Antibody Fv variants against bacterial 5-hydroxyisourate hydrolase

The target is bacterial 5-hydroxyisourate hydrolase: MSTSPITTHVLDTSRGRPAEGVPVVLERLEDSGEAVVLGRGETDADGRLRDLLPPEPRPKPGTYRITFDTGAYFAAHGTTGFYPSVAITFHLRAPEEHHHVPLLLNPYGFSTYRGS

The starting Fv, numbered sequentially along each chain: VH: QVQLVESGGGVVRPGRSLRLSCAASGFTLRKYDMNWVRQAPGKGLEWVAYIAFFSLLKYYRDSVKGRFTISRDDSKNTLYLQMNSLRTEDTAVYYCARYGGDEKFGGYGFNYMDVWGLGTTVTVSS VL: DIVMTQSPLSLSVTPGEPASISCRSSQSVLFFDPYSVLDWYLQKPGHSPQLLIYLVSNRASGVPDRFSGSGSGTEYTLKISRVEAEDVGVYYCMQTYRSPYTFGQGTKLEIK

Here is the predicted structure of the unmutated complex.
Amino acid sequence: MSTSPITTHVLDTSRGRPAEGVPVVLERLEDSGEAVVLGRGETDADGRLRDLLPPEPRPKPGTYRITFDTGAYFAAHGTTGFYPSVAITFHLRAPEEHHHVPLLLNPYGFSTYRGS
Amino acid sequence: QVQLVESGGGVVRPGRSLRLSCAASGFTLRKYDMNWVRQAPGKGLEWVAYIAFFSLLKYYRDSVKGRFTISRDDSKNTLYLQMNSLRTEDTAVYYCARYGGDEKFGGYGFNYMDVWGLGTTVTVSS
Amino acid sequence: DIVMTQSPLSLSVTPGEPASISCRSSQSVLFFDPYSVLDWYLQKPGHSPQLLIYLVSNRASGVPDRFSGSGSGTEYTLKISRVEAEDVGVYYCMQTYRSPYTFGQGTKLEIK
């Protein structure tokens, strides 16, 4: 709650387990079409990445993109997957609220939603 | 002793290709964003290309977009710059540089180039 | 593109005297308050560039405390409190806030 205002969790649904070691980058997309890299990291043993941004200041309202290197994850497990990467673009409209953007991942499918 | 050493420069005619290599030693390349920066004779520094610690995120200056490709092979601890359709204005010393951070600012989008290579010279002339 | 403009482009300084170099950005390079993504590099004659100051005011490892950086918004300054012979070279400011990443034109510092 008091860590990064934007967080993620990756679950490998084909294994029913957290996805550890997934590289992640967070960008803010400017109105000009340019992008600003805000943070980066890898998911931990629980499949979580809690420190993409500092706790303060709160992020600006705007359009954000979180990108997962799912190809690296599958390669590390000896699995051929359909997705070399997954990028999720989302709106951040209420900077005071936490924005949790999880990824449910298997080799040939994924889902995302706004979590809590 | 952290070090970057570039190679692959040379003299070529316009329209030809060169591939630059940047060998990293004393650290694991996999963990770092990397850049190519160039300097034309008697001129200032000019950023060329960026690659994130995972190779799918890349940025280029407009004048090289579509002609140059930055890449990395983390198993060989080596950064590359493939330069196609070379022009005389590409003549420069090319440096590779590591984005780094101290513990206070690591992991955020704050990346300053803390390690620079020795440079390799590319000359494009008729 | 964010244009970085340095002033002056050349300095000739008596040893022991101060020096000041300014860098103006065409738009803000503020990542989040108070951190601006504005760095300074020194290229000594015949050498590769080296990091001097990062994030406006933080000295890189091994950089003497006679070097200091300051600024905010679109205006930034590098100061050398007492210039020494080893300080000769070309100083560049750089932003890495937004691609394309850009350097200033460079400021050549010489000893009188």
């Amino acid at each position: 709650m008091s860590t990064s205002p934007i967080t993620t969790h990756v679950l490998d649904t084909s294994r029913g387990r957290p996805a550890e070691g997934v590289p992640v980058v967070l960008e803010r997309l400017e109105d000009s079409g340019e992008a600003v890299v805000l943070g980066r990291g890898e998911t931990d043993a629980d499949g979580r990445l809690r420190d993409l941004l500092p706790p303060e200041p709160r992020p600006k309202p705007g359009t954000y993109r979180i990108t997962f290197d799912t190809g690296a994850y599958f390669a590390a497990h000896g699995t051929t997957g359909f997705y070399p990467s997954v990028a999720i673009t989302f709106h951040l409209r209420a900077p005071e609220e936490h924005h949790h953007v999880p990824l449910l991942l298997n080799p040939y499918g994924f889902s995302t939603y706004r979590g809590s | 002793q952290v070090q970057l050493v570039e190679s692959g420069g040379g003299v070529v005619r316009p329209g030809r290709s060169l591939r630059l290599s940047c060998a990293a030693s004393g650290f694991t390349l996999r963990k770092y964003d990397m850049n190519w920066v160039r300097q034309a004779p008697g001129k200032g520094l000019e950023w060329v290309a960026y690659i994130a610690f995972f190779s799918l995120l890349k940025y280029y200056r407009d004048s090289v977009k579509g002609r140059f490709t930055i890449s990395r092979d983390d198993s060989k601890n080596t950064l590359y710059l493939q330069m196609n359709s070379l022009r005389t204005e590409d003549t420069a010393v090319y440096y590779c540089a590591r984005y780094g951070g101290d513990e206070k600012f690591g992991g955020y989008g704050f990346n300053y180039m803390d390690v620079w290579g020795l440079g390799t010279t590319v000359t494009v002339s008729s | 593109d964010i244009v970085m403009t340095q002033s002056p482009l050349s300095l000739s300084v008596t040893p022991g005297e101060p020096a000041s170099i300014s860098c103006r950005s065409s738009q803000s390079v503020l990542f989040f308050d108070p951190y601006s993504v504005l760095d300074w590099y020194l290229q000594k004659p015949g050498h590769s560039p080296q990091l001097l100051i990062y994030l406006v005011s933080n000295r890189a490892s091994g950089v003497p405390d006679r070097f200091s950086g300051s600024g905010s918004g679109t205006e930034y300054t590098l100061k050398i409190s007492r210039v020494e012979a080893e300080d000769v070279g070309v100083y560049y400011c750089m932003q890495t806030y937004r691609s394309p990443y850009t350097f200033g034109q460079g400021t050549k510092l010489e000893i009188k």

The structures and the effect of every replacement come from computed predictions, not from measurements.

The first trial, VH F53L in CDR-H2, ranks far lower than the starting design. The phenylalanine lies against target P23 and R40, and with leucine the Fv cannot be placed reliably. A flat ring probably covers the proline and arginine better than a smaller, branched side chain does. The starting sequence remains the working design.

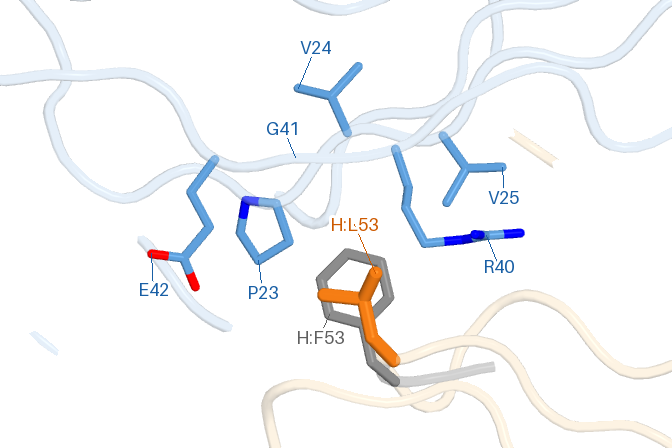
VH F53L near target P23, V25 and R40, with the old side chain in gray, the new one in orange and target residues in blue. Dashes in these pictures mark polar contacts in a single prediction; the discussion ignores those that don't recur across predictions.

With VL F32R in CDR-L1, predicted affinity falls sharply. The phenylalanine rests on target loop residues P54 and P57, whereas the arginine variant has no dependable binding geometry. Prolines offer a nonpolar surface that suits an aromatic ring and likely gives little compensation for burying a charge. VL F32 stays.

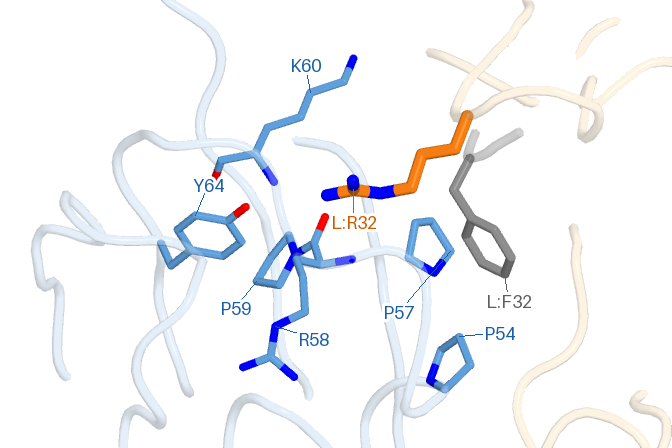
VL F32R, laid onto the earlier design's pose, near target P54, P57, R58 and K60.

Reversing a charge in CDR-H1 with VH D33K lowers the ranking. The aspartate forms a salt bridge with target R40, and the modelled complex becomes uncertain once lysine takes its place. The likely cause is that an attraction has become a repulsion between two positive groups, so the working design keeps its aspartate.

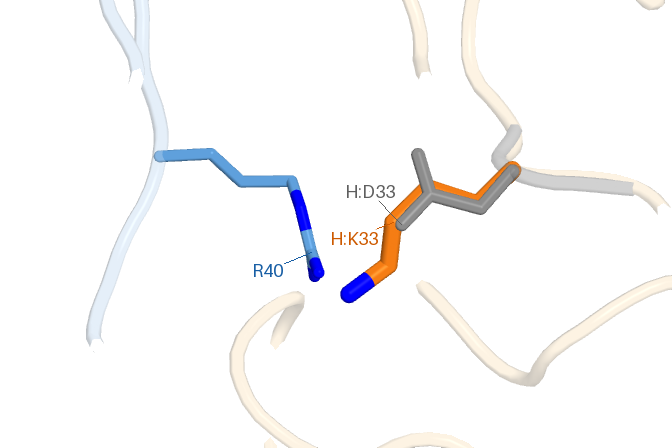
VH D33K, superimposed on the earlier design's pose, beside target R40.

VH Y108N in CDR-H3 ranks far lower and is dropped. The tyrosine covers target L52, L53 and P54 and also makes a backbone hydrogen bond to target R40. The asparagine variant yields no trustworthy arrangement to inspect, but its short, polar side chain seems a poor match for that hydrophobic loop.

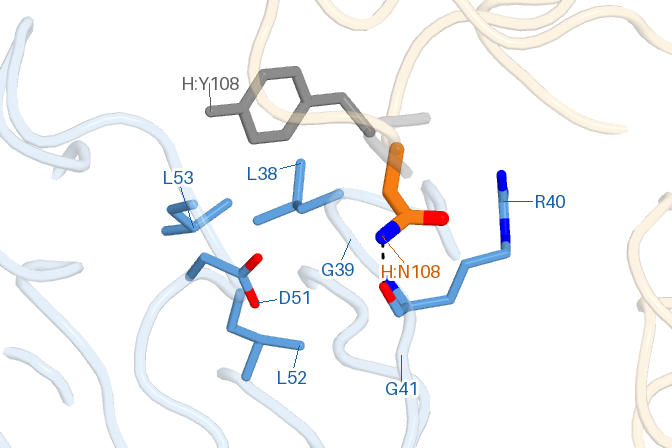
VH Y108N with target R40, D51, L52 and L53.

Predicted affinity rises greatly with VH F54I in CDR-H2, and this variant becomes the working design. Isoleucine touches the same target residues as phenylalanine: P23, V24, V25, T67 and D69. Elsewhere, VH L56 gains contact with target P84, and VL S99 forms a backbone-to-backbone hydrogen bond with target A35. The more compact hydrophobic side chain may fit this patch of strands better and let the rest of the Fv settle against the target.

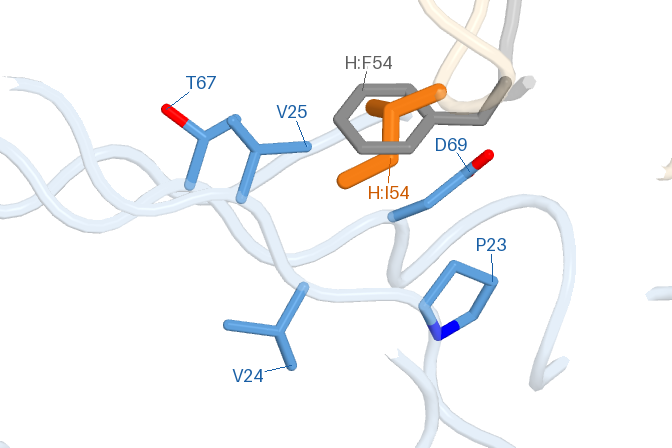
VH F54I among target P23, V24, V25, T67 and D69.

In the same loop, VH L56T ranks far above the working design and is carried forward. Leucine makes only packing contacts, with target P84 and S85. Threonine gives up the proline but stays against S85 and adds a hydrogen bond to it. A small side chain bearing a hydroxyl appears to be the better partner for this polar loop residue.

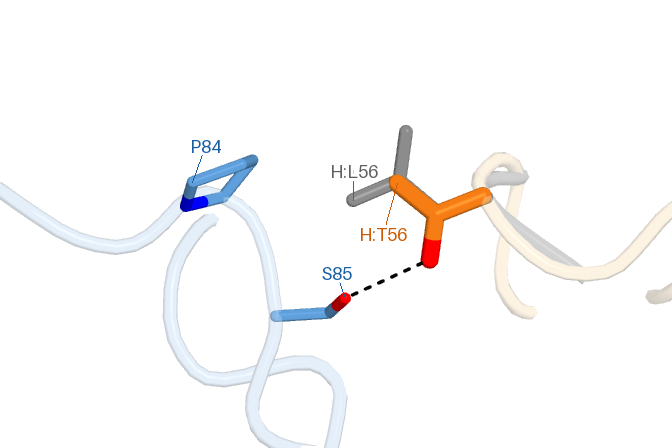
VH L56T next to target P84 and S85.

VL R98A in CDR-L3 leaves the ranking about level. The arginine lies along target E30, E34 and V36 and forms a salt bridge with E34, while alanine only grazes E34, A35 and V36. The salt bridge seems to add little overall, perhaps because water satisfies these charges nearly as well. The working design retains VL R98.

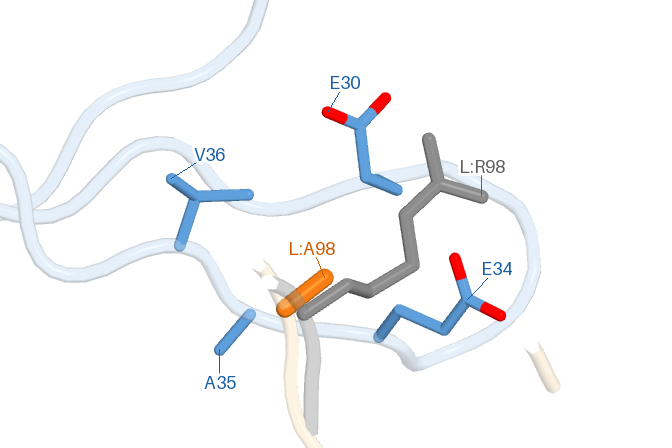
VL R98A with target E30, E34, A35 and V36.

One position earlier, VL Y97V brings a large fall in predicted affinity and is not kept. Tyrosine hydrogen-bonds to target R28 and leans on V36, but valine loses the bond and scarcely reaches V36. VL D1 also loses its backbone hydrogen bond to target E34, and VL R98 its packing against target E30 and E34. New contacts from VL F31 to target V37 and from VL F32 to target L53 do not compensate. The tyrosine's reach and hydroxyl probably help hold this side of the interface in place.

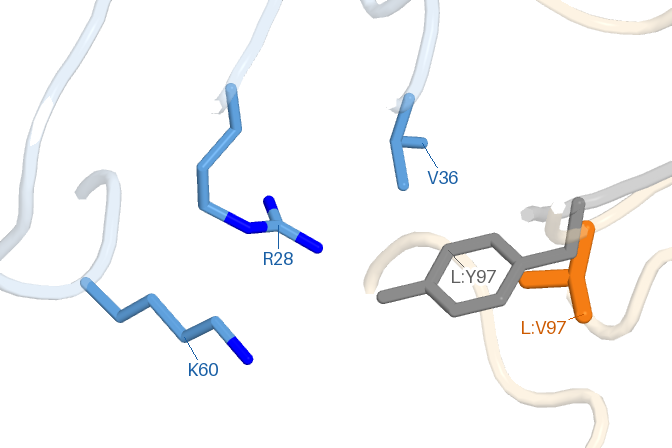
VL Y97V near target R28, V36 and K60.

VL Y101L, also in CDR-L3, ranks far lower. The tyrosine only brushes target V37 and the leucine has no consistent target contact, so the direct change hardly explains the result. However, VH Y59 leaves target V37 and hydrogen-bonds to target R65, and the backbone hydrogen bonds from VH Y108 to target R40 and from VL D1 to target E34 disappear. VL Y101 may support neighbouring loops, and it stays in the working design.

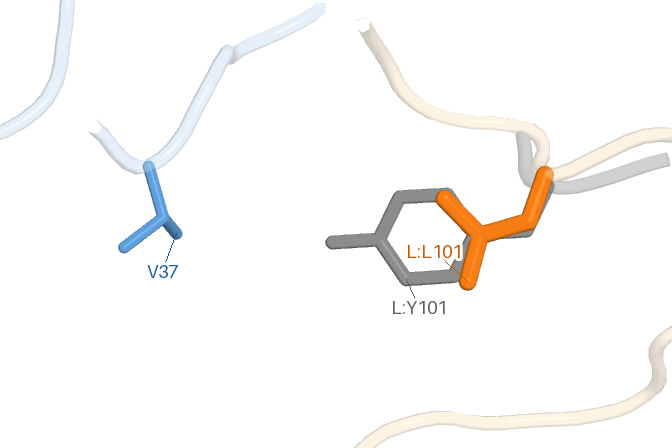
VL Y101L beside target V37.

On replacing the CDR-H2 isoleucine in VH I54H, predicted affinity falls steeply. Isoleucine fits against target P23, V24, V25, T67 and D69, whereas the histidine variant has no well-defined position on the target. Since phenylalanine also trails isoleucine, the site appears to prefer a compact aliphatic group to a ring, and histidine's polarity may add to the mismatch. VH I54 remains.

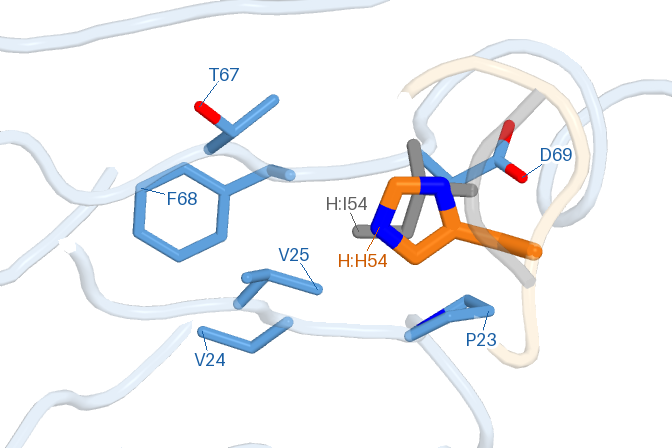
VH I54H among target P23, V24, V25, T67, F68 and D69.

VH G107R in CDR-H3 makes no clear difference to the ranking. The arginine preserves the glycine's main-chain hydrogen bond with target R40 and adds packing and a salt bridge with target D51. VH F110 also gains a backbone hydrogen bond to target R40. The cost of immobilizing and desolvating a long, charged side chain may cancel these gains. The glycine is retained.

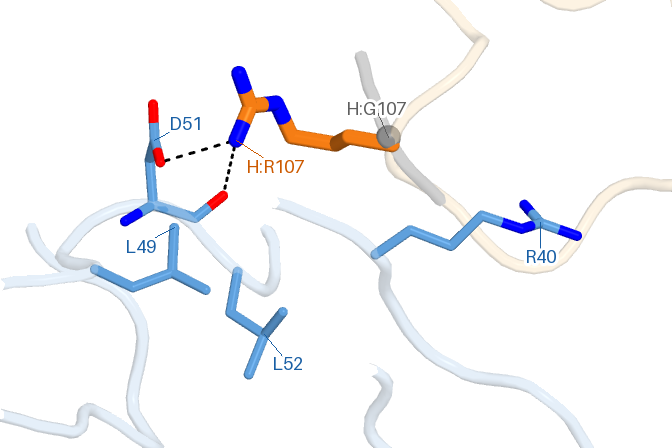
VH G107R with target R40, L49, D51 and L52.

The replacement VL Y97W ranks far below the working design and is set aside. Tryptophan still meets target V36 but lacks the tyrosine's hydrogen bond to target R28. The backbone hydrogen bonds from VL D1 to target E34 and from VL S99 to target A35 are lost, as is the packing of VL R98 against E34. Both a smaller and a larger side chain fare poorly here, which suggests that tyrosine's particular shape and hydroxyl matter.

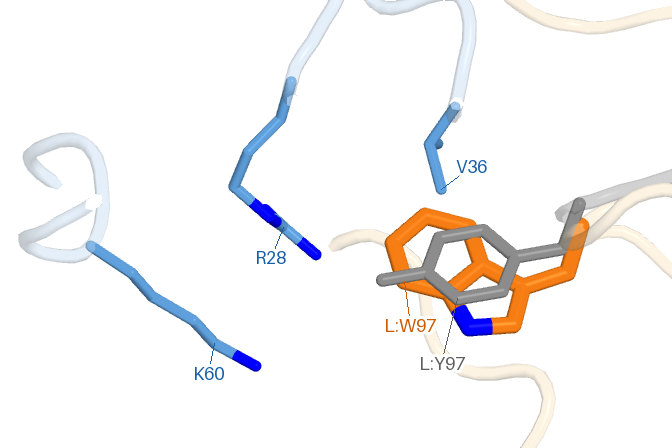
VL Y97W near target R28, V36 and K60.

Predicted affinity holds roughly steady with VH G109E in CDR-H3. The glycine's backbone pairs with that of target L38, and glutamate exchanges this hydrogen bond for a salt bridge with target R40. VH G107 and Y108 lose their backbone bonds to R40, VL F32 leaves target P54, and VL F31 gains contact with target V36. This looks like an even trade between two arrangements, and it is not carried forward.

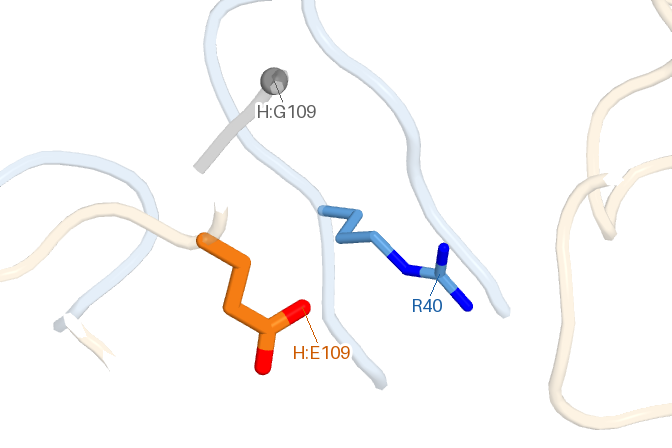
VH G109E beside target R40, with the old binder laid onto the new pose.

VH Y99Q, at the base of CDR-H3, ranks lower and is not adopted. Tyrosine sits against target R40, while glutamine hydrogen-bonds to it. The new bond apparently does not make up for losing the aromatic ring, which may help fill the space beneath the loop.

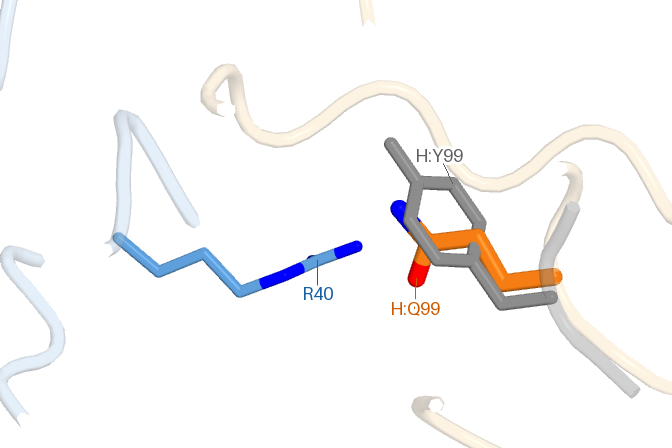
VH Y99Q next to target R40.

At the same position, VH Y99F ranks higher and enters the working design. Unlike the tyrosine, which touches target R40, phenylalanine makes no persistent contact with the target, so the contacts do not explain the gain. One reading consistent with the glutamine result is that the ring supports the Fv's own structure while a polar tip is unhelpful.

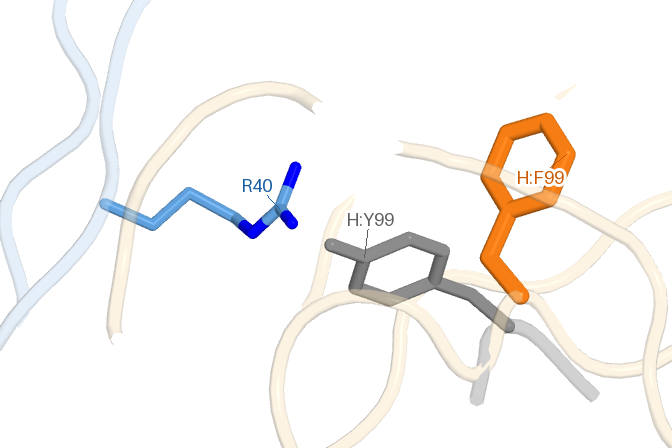
VH Y99F next to target R40.

With VH G109S, the ranking is essentially unchanged, and the glycine stays. Serine loses the main-chain hydrogen bond with target L38 and finds no stable partner on the target. VH G107 loses its backbone bond with target R40, VH Y108 leaves target L52 and VL F32 leaves target P54, while VL F31 picks up target V36. The contacts do not show why these losses cost so little, although the glutamate result also suggests that the loop tolerates some rearrangement.

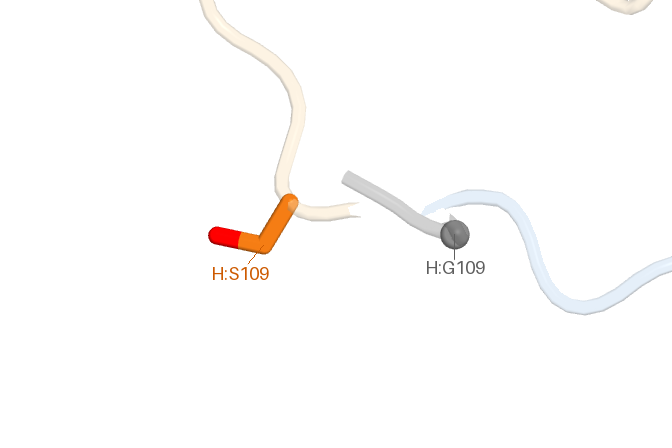
VH G109S, with the old binder laid onto the new pose and no target residue near enough to draw.

VL R98W lowers predicted affinity, so the arginine is kept. Arginine contacts target E30, E34 and V36 and pairs with both glutamates, despite lying near the positive charge of target R28. Tryptophan keeps only the packing against E30 and V36. Because alanine removes the charge at no clear cost, the bulk of the indole ring is the more likely problem.

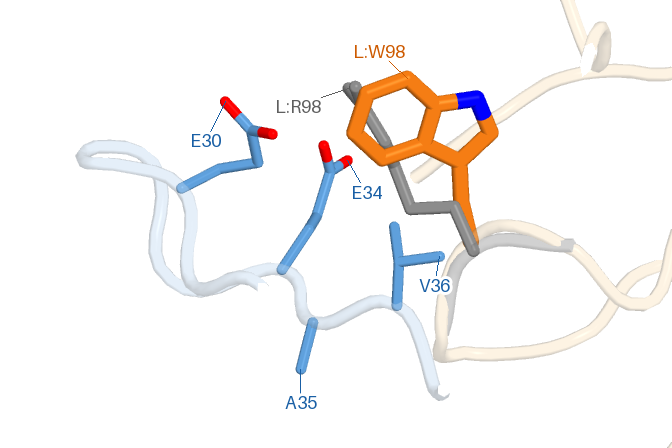
VL R98W with target E30, E34, A35 and V36.

The best design overall carries VH F54I, L56T and Y99F, with VL unchanged. It ranks far higher than the start, and its interface is predicted with confidence.

Its sequence: VH: QVQLVESGGGVVRPGRSLRLSCAASGFTLRKYDMNWVRQAPGKGLEWVAYIAFISTLKYYRDSVKGRFTISRDDSKNTLYLQMNSLRTEDTAVYYCARFGGDEKFGGYGFNYMDVWGLGTTVTVSS VL: DIVMTQSPLSLSVTPGEPASISCRSSQSVLFFDPYSVLDWYLQKPGHSPQLLIYLVSNRASGVPDRFSGSGSGTEYTLKISRVEAEDVGVYYCMQTYRSPYTFGQGTKLEIK

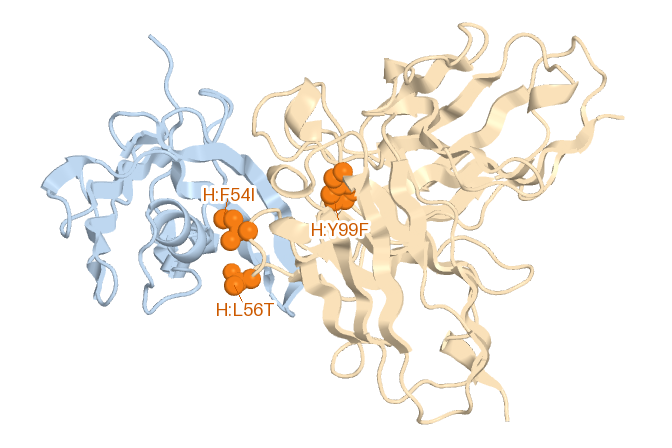
The whole final complex, with the target in pale blue, the Fv in pale orange and the side chains that differ from the start as orange spheres.

Against this target, the predictions favor a CDR-H2 with a compact, branched hydrophobic residue at VH 54 for the patch around target V25 and T67, and a small hydrogen-bonding residue at VH 56 for target S85. They favor aromatic rings at VH 53 against target P23 and R40, at VH 108 against target L52 to P54, and at VL 32 against target P54 and P57. An acidic residue at VH 33 suits target R40, and tyrosine at VL 97 suits target R28 and V36. Phenylalanine at VH 99 and tyrosine at VL 101 are preferred even though they make little direct contact.

The predictions argue against shrinking those aromatic residues or exchanging them for strongly polar ones, placing a positive charge at VH 33, putting a ring at VH 54, or using tryptophan at VL 97 or 98. New salt bridges from VH 107 or 109 bring no clear gain, and alanine at VL 98 brings no clear loss, so predicted affinity appears to depend more on well-fitted side chains than on extra charge pairs.